# Minibinder mutations against a HicB-like antitoxin

The target was a protein containing a HicB-like antitoxin domain, from a toxin-antitoxin system. Its binding site combined strands bearing aromatic residues, a neighbouring helical face and several acidic side chains.

Target sequence: MIYPIFIFSSTEGFDGYFPDIEGCFFAGNTFADISKNAEEAFAVHIETLMDEGFPLPTPPRDPQRYIGDPRLKEEGGILGFVDIDPTRYERKAVKFNLTMSQNLLTAIDKFIASHPAYKNRSQFLAELARDKIVS

Starting binder, a helical protein of 74 residues: SSEELIALATPRERQMVDYLITTPVPLARLHLLSVKGFSKSSFRIVRELFRREASGPGAEEVDAAIDRAIERAR

Predicted starting complex, target first:
């Protein structure tokens, strides 16, 4: 998915932001750094919103709408783009809460302690869920 | 000095401060974690502008989050 970015010169190189994503800022010494840092800023921004249960940003506006944007003209900035694959976030571990009876949780902990293949509750539950889904 | 640092603020640093002042504290803290590529000196300028212009409940918590951003920055 193509996300527009605004890029400006700064005393230390370049800086900018995503016009469609409030609070998503980045900087870099070169255009290559800008592209990388913009993608990283986006990734952390989305992950943080998801981790804390805030709404995700709406899909980006059509980039053509930003051609000639006054914010670019006033500061002498340029319109750039980053191509971000949203499926990249499907592989990141997600924190969530669940409720389970104490007796069952105790039984799970005992099982894990006696089975070296499992390091913790999260690994155990993830493998069980995966096994069930693929069965 | 604070006045000398503030005079050096870039438009992005100014914009970041305006965002931090107007955004609910929990979200402002989290967005500081996502900012990439800014230097320690940039965040020090942001901190001085924030201290000068921010008021009200939660300002100390956002200030502490800016301090943590300084520690993380290059």
């Amino acid at each position: 998915m193509i996300y527009p970015i605004f890029i400006f010169s700064s005393t230390e190189g370049f800086d900018g932001y995503f016009p469609d994503i409030e609070g998503c800022f980045f900087a870099g010494n070169t255009f290559a750094d800008i592209s990388k840092n913009a993608e990283e800023a986006f990734a952390v921004h989305i992950e943080t919103l998801m981790d804390e249960g805030f709404p995700l940003p709406t899909p980006p506006r059509d980039p053509q709408r930003y051609i000639g944007d006054p914010r670019l003209k006033e500061e002498g900035g340029i319109l750039g783009f980053v191509d971000i694959d949203p499926t990249r976030y499907e592989r990141k571990a997600v924190k969530f809460n669940l409720t389970m009876s104490q007796n069952l949780l105790t039984a799970i902990d005992k099982f894990i302690a006696s089975h070296p293949a499992y390091k913790n509750r999260s690994q155990f539950l993830a493998e069980l869920a995966r096994d069930k889904i693929v069965s | 000095s604070s006045e000398e640092l503030i005079a050096l603020a870039t438009p992005r640093e100014r914009q970041m401060v305006d965002y931090l002042i107007t955004t609910p504290v929990p979200l402002a803290r989290l967005h500081l974690l996502s900012v990439k590529g800014f230097s320690k000196s940039s965040f020090r300028i942001v901190r001085e502008l924030f201290r000068r212009e921010a008021s009200g409940p939660g300002a100390e918590e956002v200030d502490a989050a800016i301090d943590r951003a300084i520690e993380r920055a290059r």

All structures and binding effects were computed with a model, and none was measured. Each mutant was built from the working design, the best so far, and replaced it only if it ranked higher.

## Y to F at position 19, G to N at position 37

Binder Y19 lay against target E22, G23 and F25, while binder G37 grazed target A27, G28 and N37. Upon these mutations, the complex was predicted to form about as readily. F19 kept E22 and G23, and the new asparagine met target A27, suggesting that neither the tyrosine hydroxyl nor the glycine was essential.

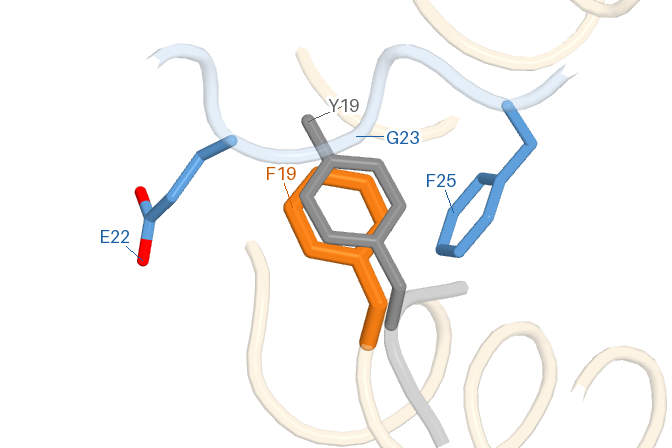
Y to F at position 19, with the old side chain gray, the new one orange and target E22, G23 and F25 blue. Throughout, dashed lines are the polar contacts of just the one model drawn; the description keeps to bonds found in a majority of the models.

## R to Q at position 12, Q to I at position 15

In binder helix 2, R12 touched target F8 and G16 and formed salt bridges with D15 and E75. Binder Q15 rested on target Y17 and F25. In the model, the pair of mutations appeared to impair binding. I15 kept both neighbours, but Q12 met F8, D15 and Y17 without salt bridges. The lost charge was a plausible cause, though neither mutation was tested alone.

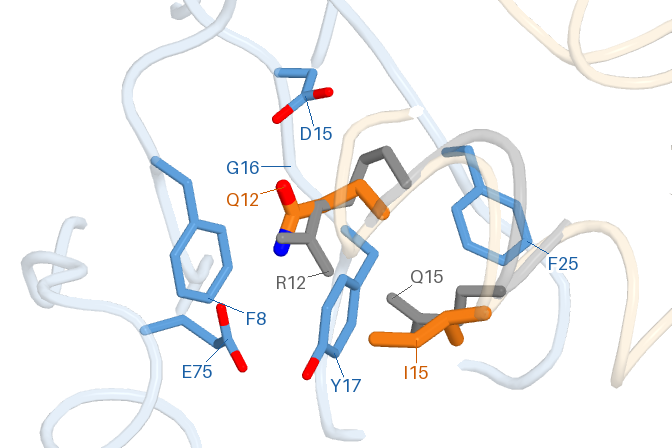
R to Q at position 12 and Q to I at position 15, near target F8, D15, Y17, F25 and E75.

## R to K at position 12, L to H at position 27

Binder R12 paired with target D15 and E75, and L27, in binder helix 3, touched target F54. The computed verdict on this mutant was strongly destabilizing for binding. No reliable pose emerged. Lysine keeps the charge but lacks arginine's broad hydrogen-bonding group, and histidine makes a hydrophobic contact more polar, so either could have been responsible.

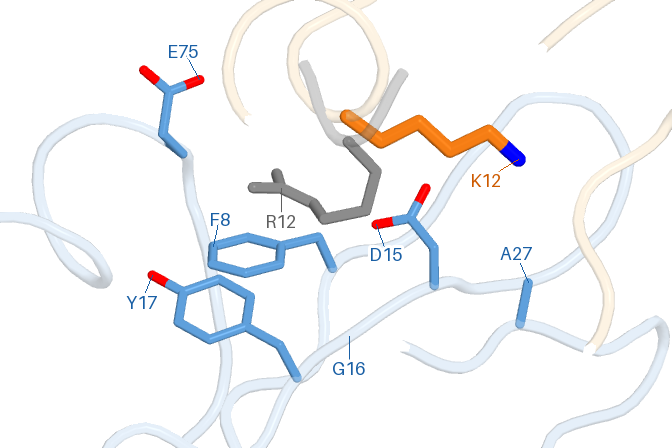
R to K at position 12, near target F8, D15, Y17 and E75.

## L to Y at position 30

Binder L30 sat against target T48, E52 and F54. If the binder took this mutation, its complex was expected to form about as readily. Y30 kept T48 and E52 and exchanged F54 for E127, while binder R68 gained a salt bridge with target D131. Gains and losses may have balanced.

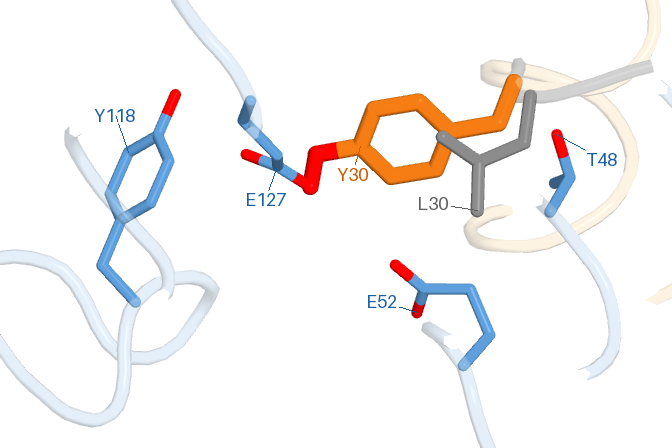
L to Y at position 30, with the old binder laid onto the new pose beside target T48, E52, Y118 and E127.

## L to V at position 33

L33, in binder helix 3, only brushed target V44. Predicted affinity following the mutation turned out far lower. The binder could not be placed with confidence, and so faint a contact did not explain the result. Valine branches close to the backbone and suits helices less well than leucine, so it may have disturbed the binder's own structure.

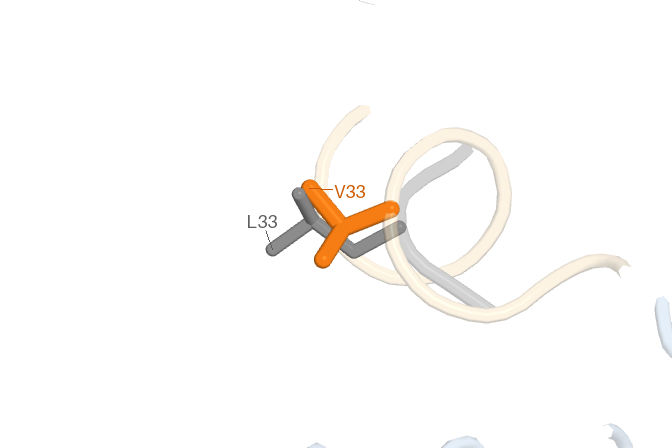
L to V at position 33, laid onto the earlier design's pose, with no target residue close enough to draw.

## R to H at position 12, L to Y at position 30

Binder R12 bridged target D15 and E75, and binder L30 met target T48, E52 and F54. Upon the double mutation, the complex was predicted to form far less readily, and its geometry was uncertain. Because Y30 alone had been tolerated, the shorter, mostly uncharged histidine was the likely cause.

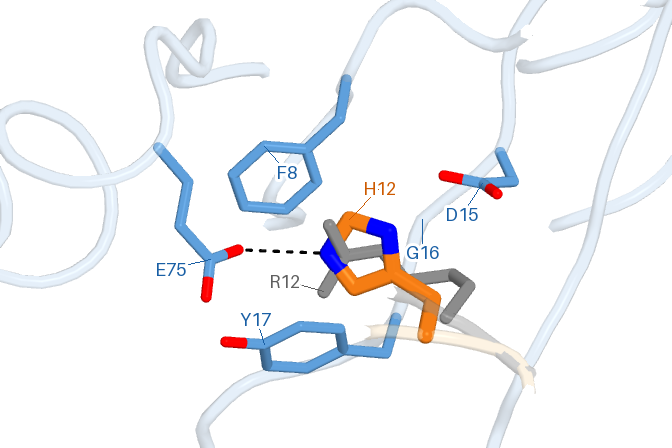
R to H at position 12, near target F8, D15, Y17 and E75.

## Q to N at position 15, L to Y at position 27

Binder Q15 contacted target Y17 and F25, and binder L27 contacted target F54. Together, the mutations appeared to impair modelled binding severely, leaving no trustworthy pose. Asparagine might have been too short or a poor helix former, or tyrosine too bulky, and these effects could not be separated.

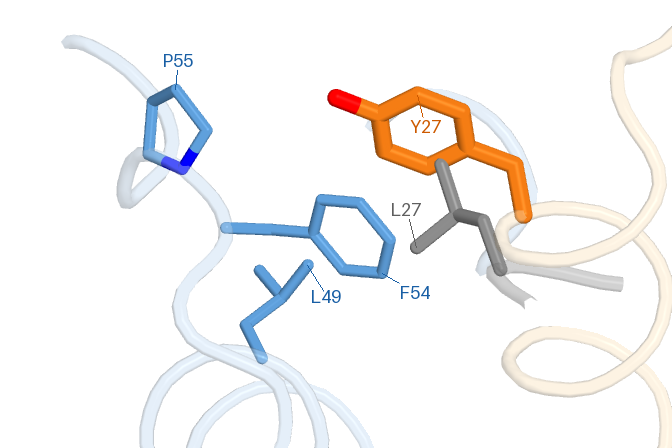
L to Y at position 27, near target L49, F54 and P55.

## R to E at position 12

Binder R12 offered a positive charge to target D15 and E75. The mutation was computed to be strongly destabilizing for binding. No dependable contacts could be read, but glutamate would presumably have replaced attraction to these acidic residues with repulsion.

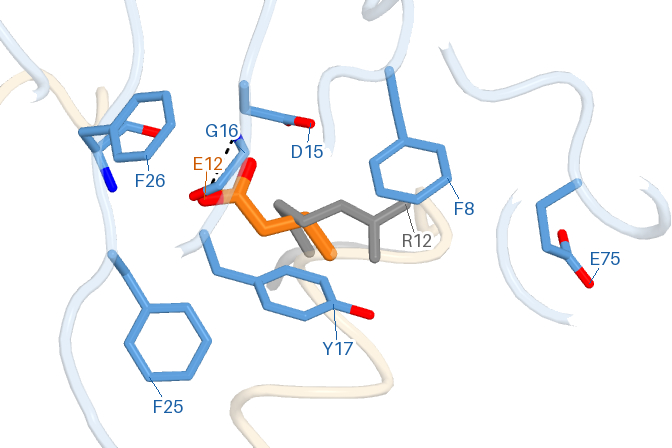
R to E at position 12, near target F8, D15, Y17 and E75.

## Q to V at position 15, L to M at position 33

Binder Q15 lay on target Y17 and F25, while binder L33 skimmed target V44. If the binder underwent both mutations, its complex was expected to form far less readily. Its placement was unresolved. Both positions had figured in earlier steep losses, so either mutation might have contributed.

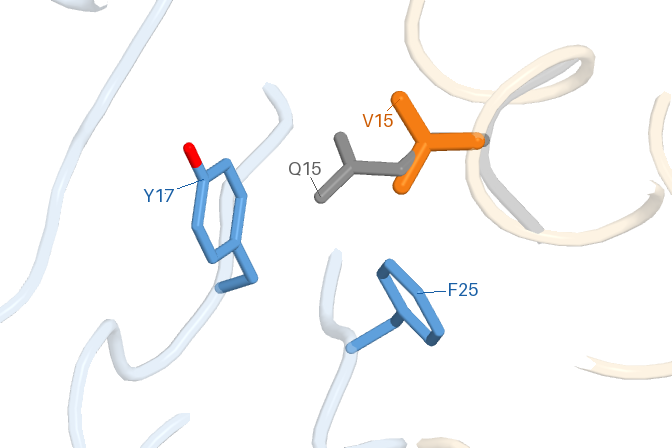
Q to V at position 15, laid onto the earlier design's pose beside target Y17 and F25.

## K to R at position 36, S to R at position 41

K36, in a binder loop, made backbone-to-backbone hydrogen bonds with target F25 and A27 and leaned on target N37, E40 and A41. S41, in binder helix 4, scarcely reached target E12. Predicted affinity following these mutations turned out higher, and the mutant became the working design.

R36 kept the lysine's contacts and added target V134, while R41 formed a salt bridge with target E12. Elsewhere, binder R29 engaged target Y118 and E127, and binder L33 reached target D131. The wider interface and added charge pairing probably helped, though neither arginine could be credited alone.

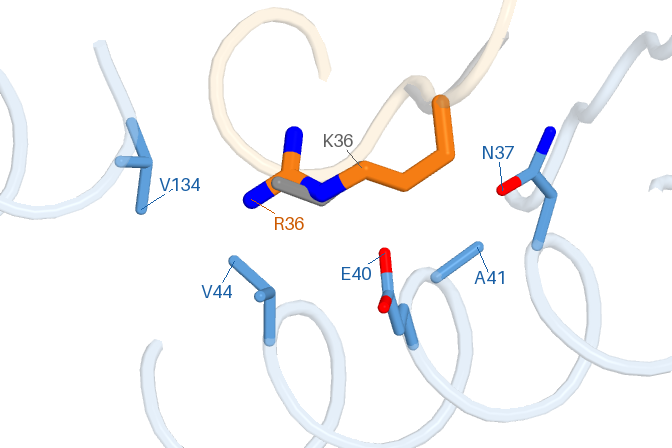
K to R at position 36, with the old binder laid onto the new pose beside target N37, E40, A41, V44 and V134.

## M to L at position 16, L to I at position 30

Binder M16 touched target F25, and binder L30 touched target T48, E52 and F54. Upon these mutations, the modelled complex formed about as readily. Both new residues kept those partners, and I30 added L49, although binder R36 lost its backbone bond to target F25. Hydrophobic residues of similar size seemed acceptable at both positions.

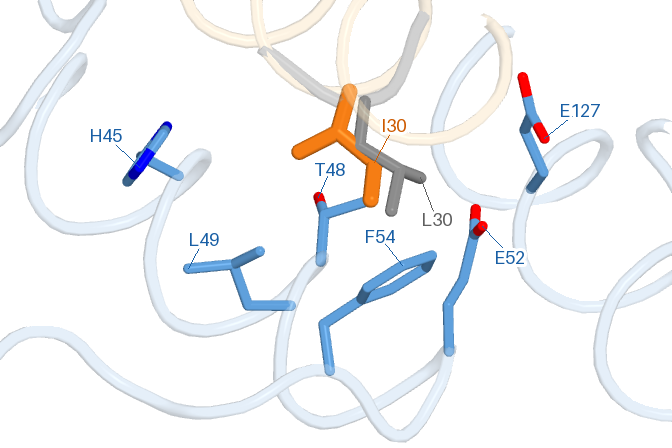
L to I at position 30, near target T48, L49, E52 and F54.

## M to L at position 16, R to P at position 36

Binder M16 rested on target F25. Binder R36 bonded to the backbone of target F25 and A27 and touched N37, E40, A41 and V134. The mutations appeared to impair predicted binding.

L16 kept its contact, but P36 lost V134 and the F25 bond, and binder S34 no longer leaned on target H45. Proline, with its rigid ring and missing backbone NH, was the likelier cause. The previous mutant had lost the same bond without penalty, so a strained loop may have mattered more.

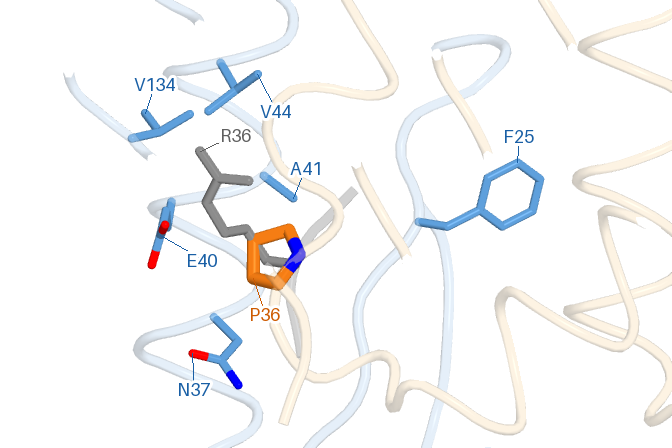
R to P at position 36, near target F25, N37, E40, A41 and V134.

## Y to F at position 19

In the working design, Y19 touched target E22 and G23. The computed verdict on this mutation was roughly neutral for binding. F19 held the same contacts, again suggesting that the hydroxyl contributed little.

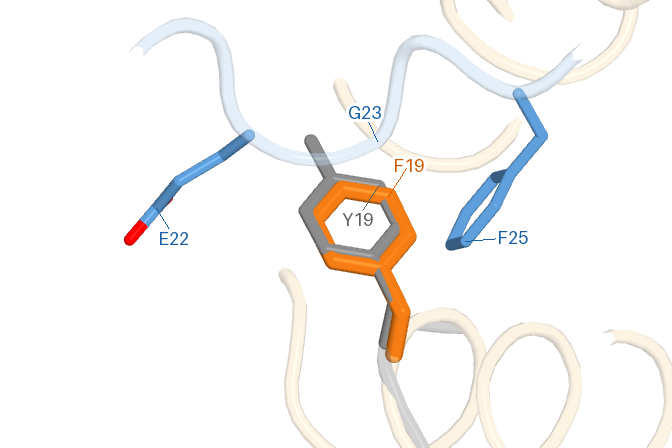
Y to F at position 19, near target E22, G23 and F25.

## Q to V at position 15, F to L at position 38

Binder Q15 met target Y17 and F25, and the binder's loop residue F38 lay across target D15, F25, F26 and A27. If the binder carried both mutations, its complex was expected to form far less readily. V15 kept its neighbours, but L38 made no lasting contact. Losing the broad aromatic ring was a plausible cause, although V15 had also appeared in an earlier steep loss.

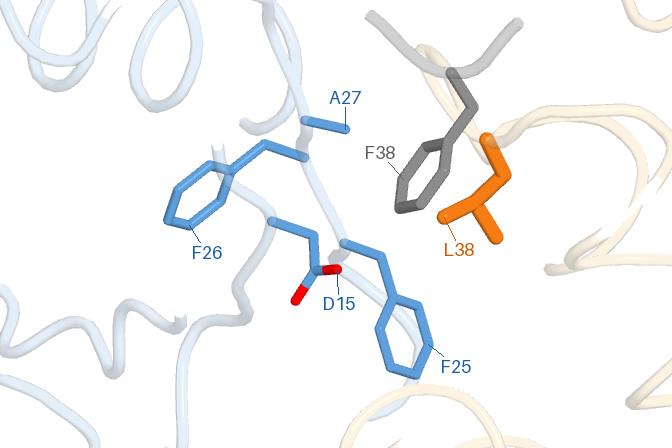
F to L at position 38, near target D15, F25, F26 and A27.

## Y to L at position 19

Binder Y19 sat against the target loop at E22 and G23. Computed affinity following the mutation turned out higher, and L19 was carried forward.

L19 touched only E22. Elsewhere, binder R12 gained target F25, binder P26 gained target F54, and binder L30 exchanged target E52 for H45. Since phenylalanine had been neutral, the smaller, helix-favoring leucine may have let the binder settle more closely than either ring allowed.

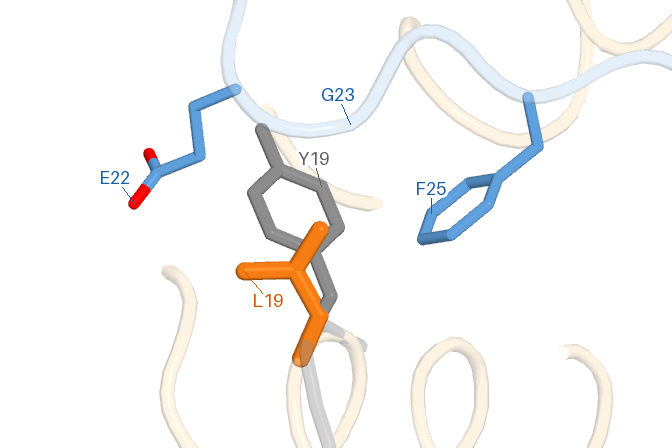
Y to L at position 19, near target E22, G23 and F25.

## R to K at position 68

R68, in binder helix 5, made only glancing contact with target D131. Upon mutation, the complex was predicted to form about as readily. K68 had no persistent target partner, consistent with a peripheral position.

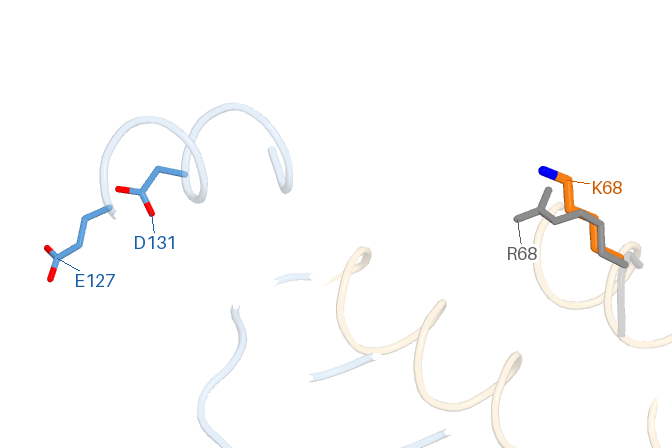
R to K at position 68, near target E127 and D131.

## L to I at position 30, H to T at position 31

Binder L30 now touched target H45, T48 and L49. Binder H31 lay against target E22 and G23, hydrogen bonding to the E22 backbone. The mutations appeared to improve modelled binding, and both entered the working design.

I30 added target F54, while T31 bonded to the backbone of target G23 and touched G23 and F25. Threonine's hydroxyl and methyl may have suited this junction of exposed backbone and aromatic ring. I30 had been neutral alongside L16, which hinted at a role for T31 without isolating it.

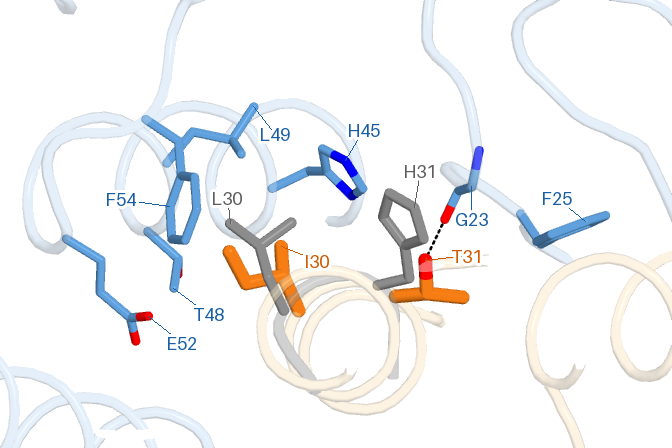
L to I at position 30 and H to T at position 31, near target G23, F25, H45, T48, L49 and F54.

## R to Q at position 36

Binder R36 bonded to the backbone of target A27 and lay along target N37, E40 and A41. This mutation was computed to be about neutral for binding. Q36 kept those contacts and restored the backbone bond to target F25, suggesting that backbone pairing and a long side chain mattered more here than charge.

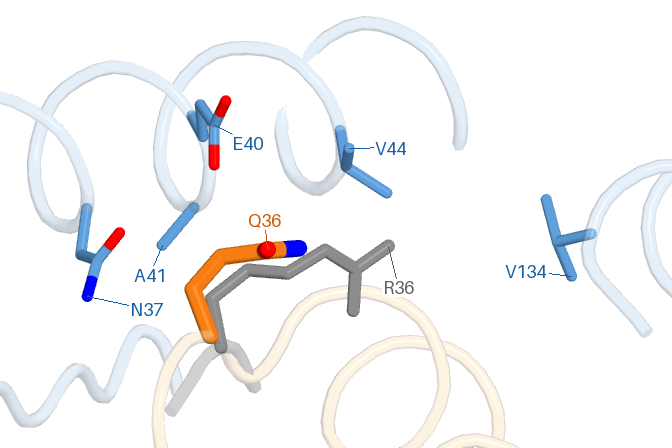
R to Q at position 36, near target N37, E40, A41, V44 and V134.

## The final design

The best design carried Y to L at position 19, L to I at position 30, H to T at position 31, K to R at position 36 and S to R at position 41. It ranked far above the start in predicted binding, and its interface was modelled with confidence.

Final sequence: SSEELIALATPRERQMVDLLITTPVPLARITLLSVRGFSKRSFRIVRELFRREASGPGAEEVDAAIDRAIERAR

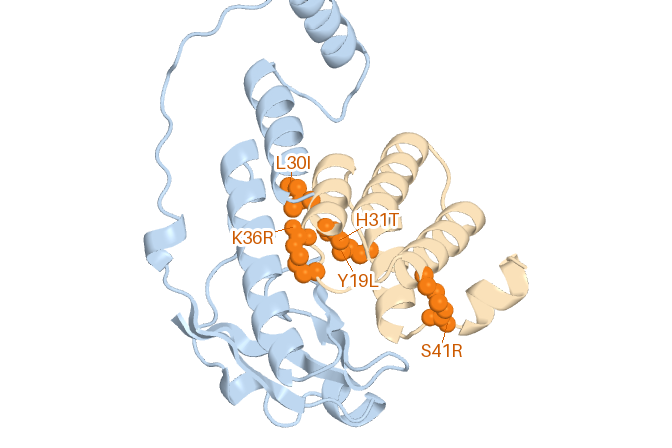
The whole final complex, with the target pale blue, the binder pale orange and side chains that differ from the start as orange spheres.

## What the target wanted from a binder

Along the target's strands, the predictions favored arginine at binder position 12, paired with target D15 and E75. They also favored keeping binder Q15 against target Y17 and F25, and an aromatic F38 over target F25, F26 and A27, though these two were only mutated in combinations. At binder position 19, leucine was preferred to an aromatic ring.

In binder helix 3, the predictions favored leucines at 27 and 33, and a hydrophobic I30 near target L49 and F54 together with a small, hydrogen-bonding T31 at target G23. Binder position 36 suited a long residue able to pair its backbone with the target strand, charged or not. Arginine at binder position 41, facing target E12, was favored as part of a pair.

The mutations to avoid were replacement of binder R12, particularly by an acid, and valine at 33. With less certainty, because they came in pairs, the predictions also disfavored proline at 36, leucine at 38, histidine or tyrosine at 27, and asparagine, valine or isoleucine at 15.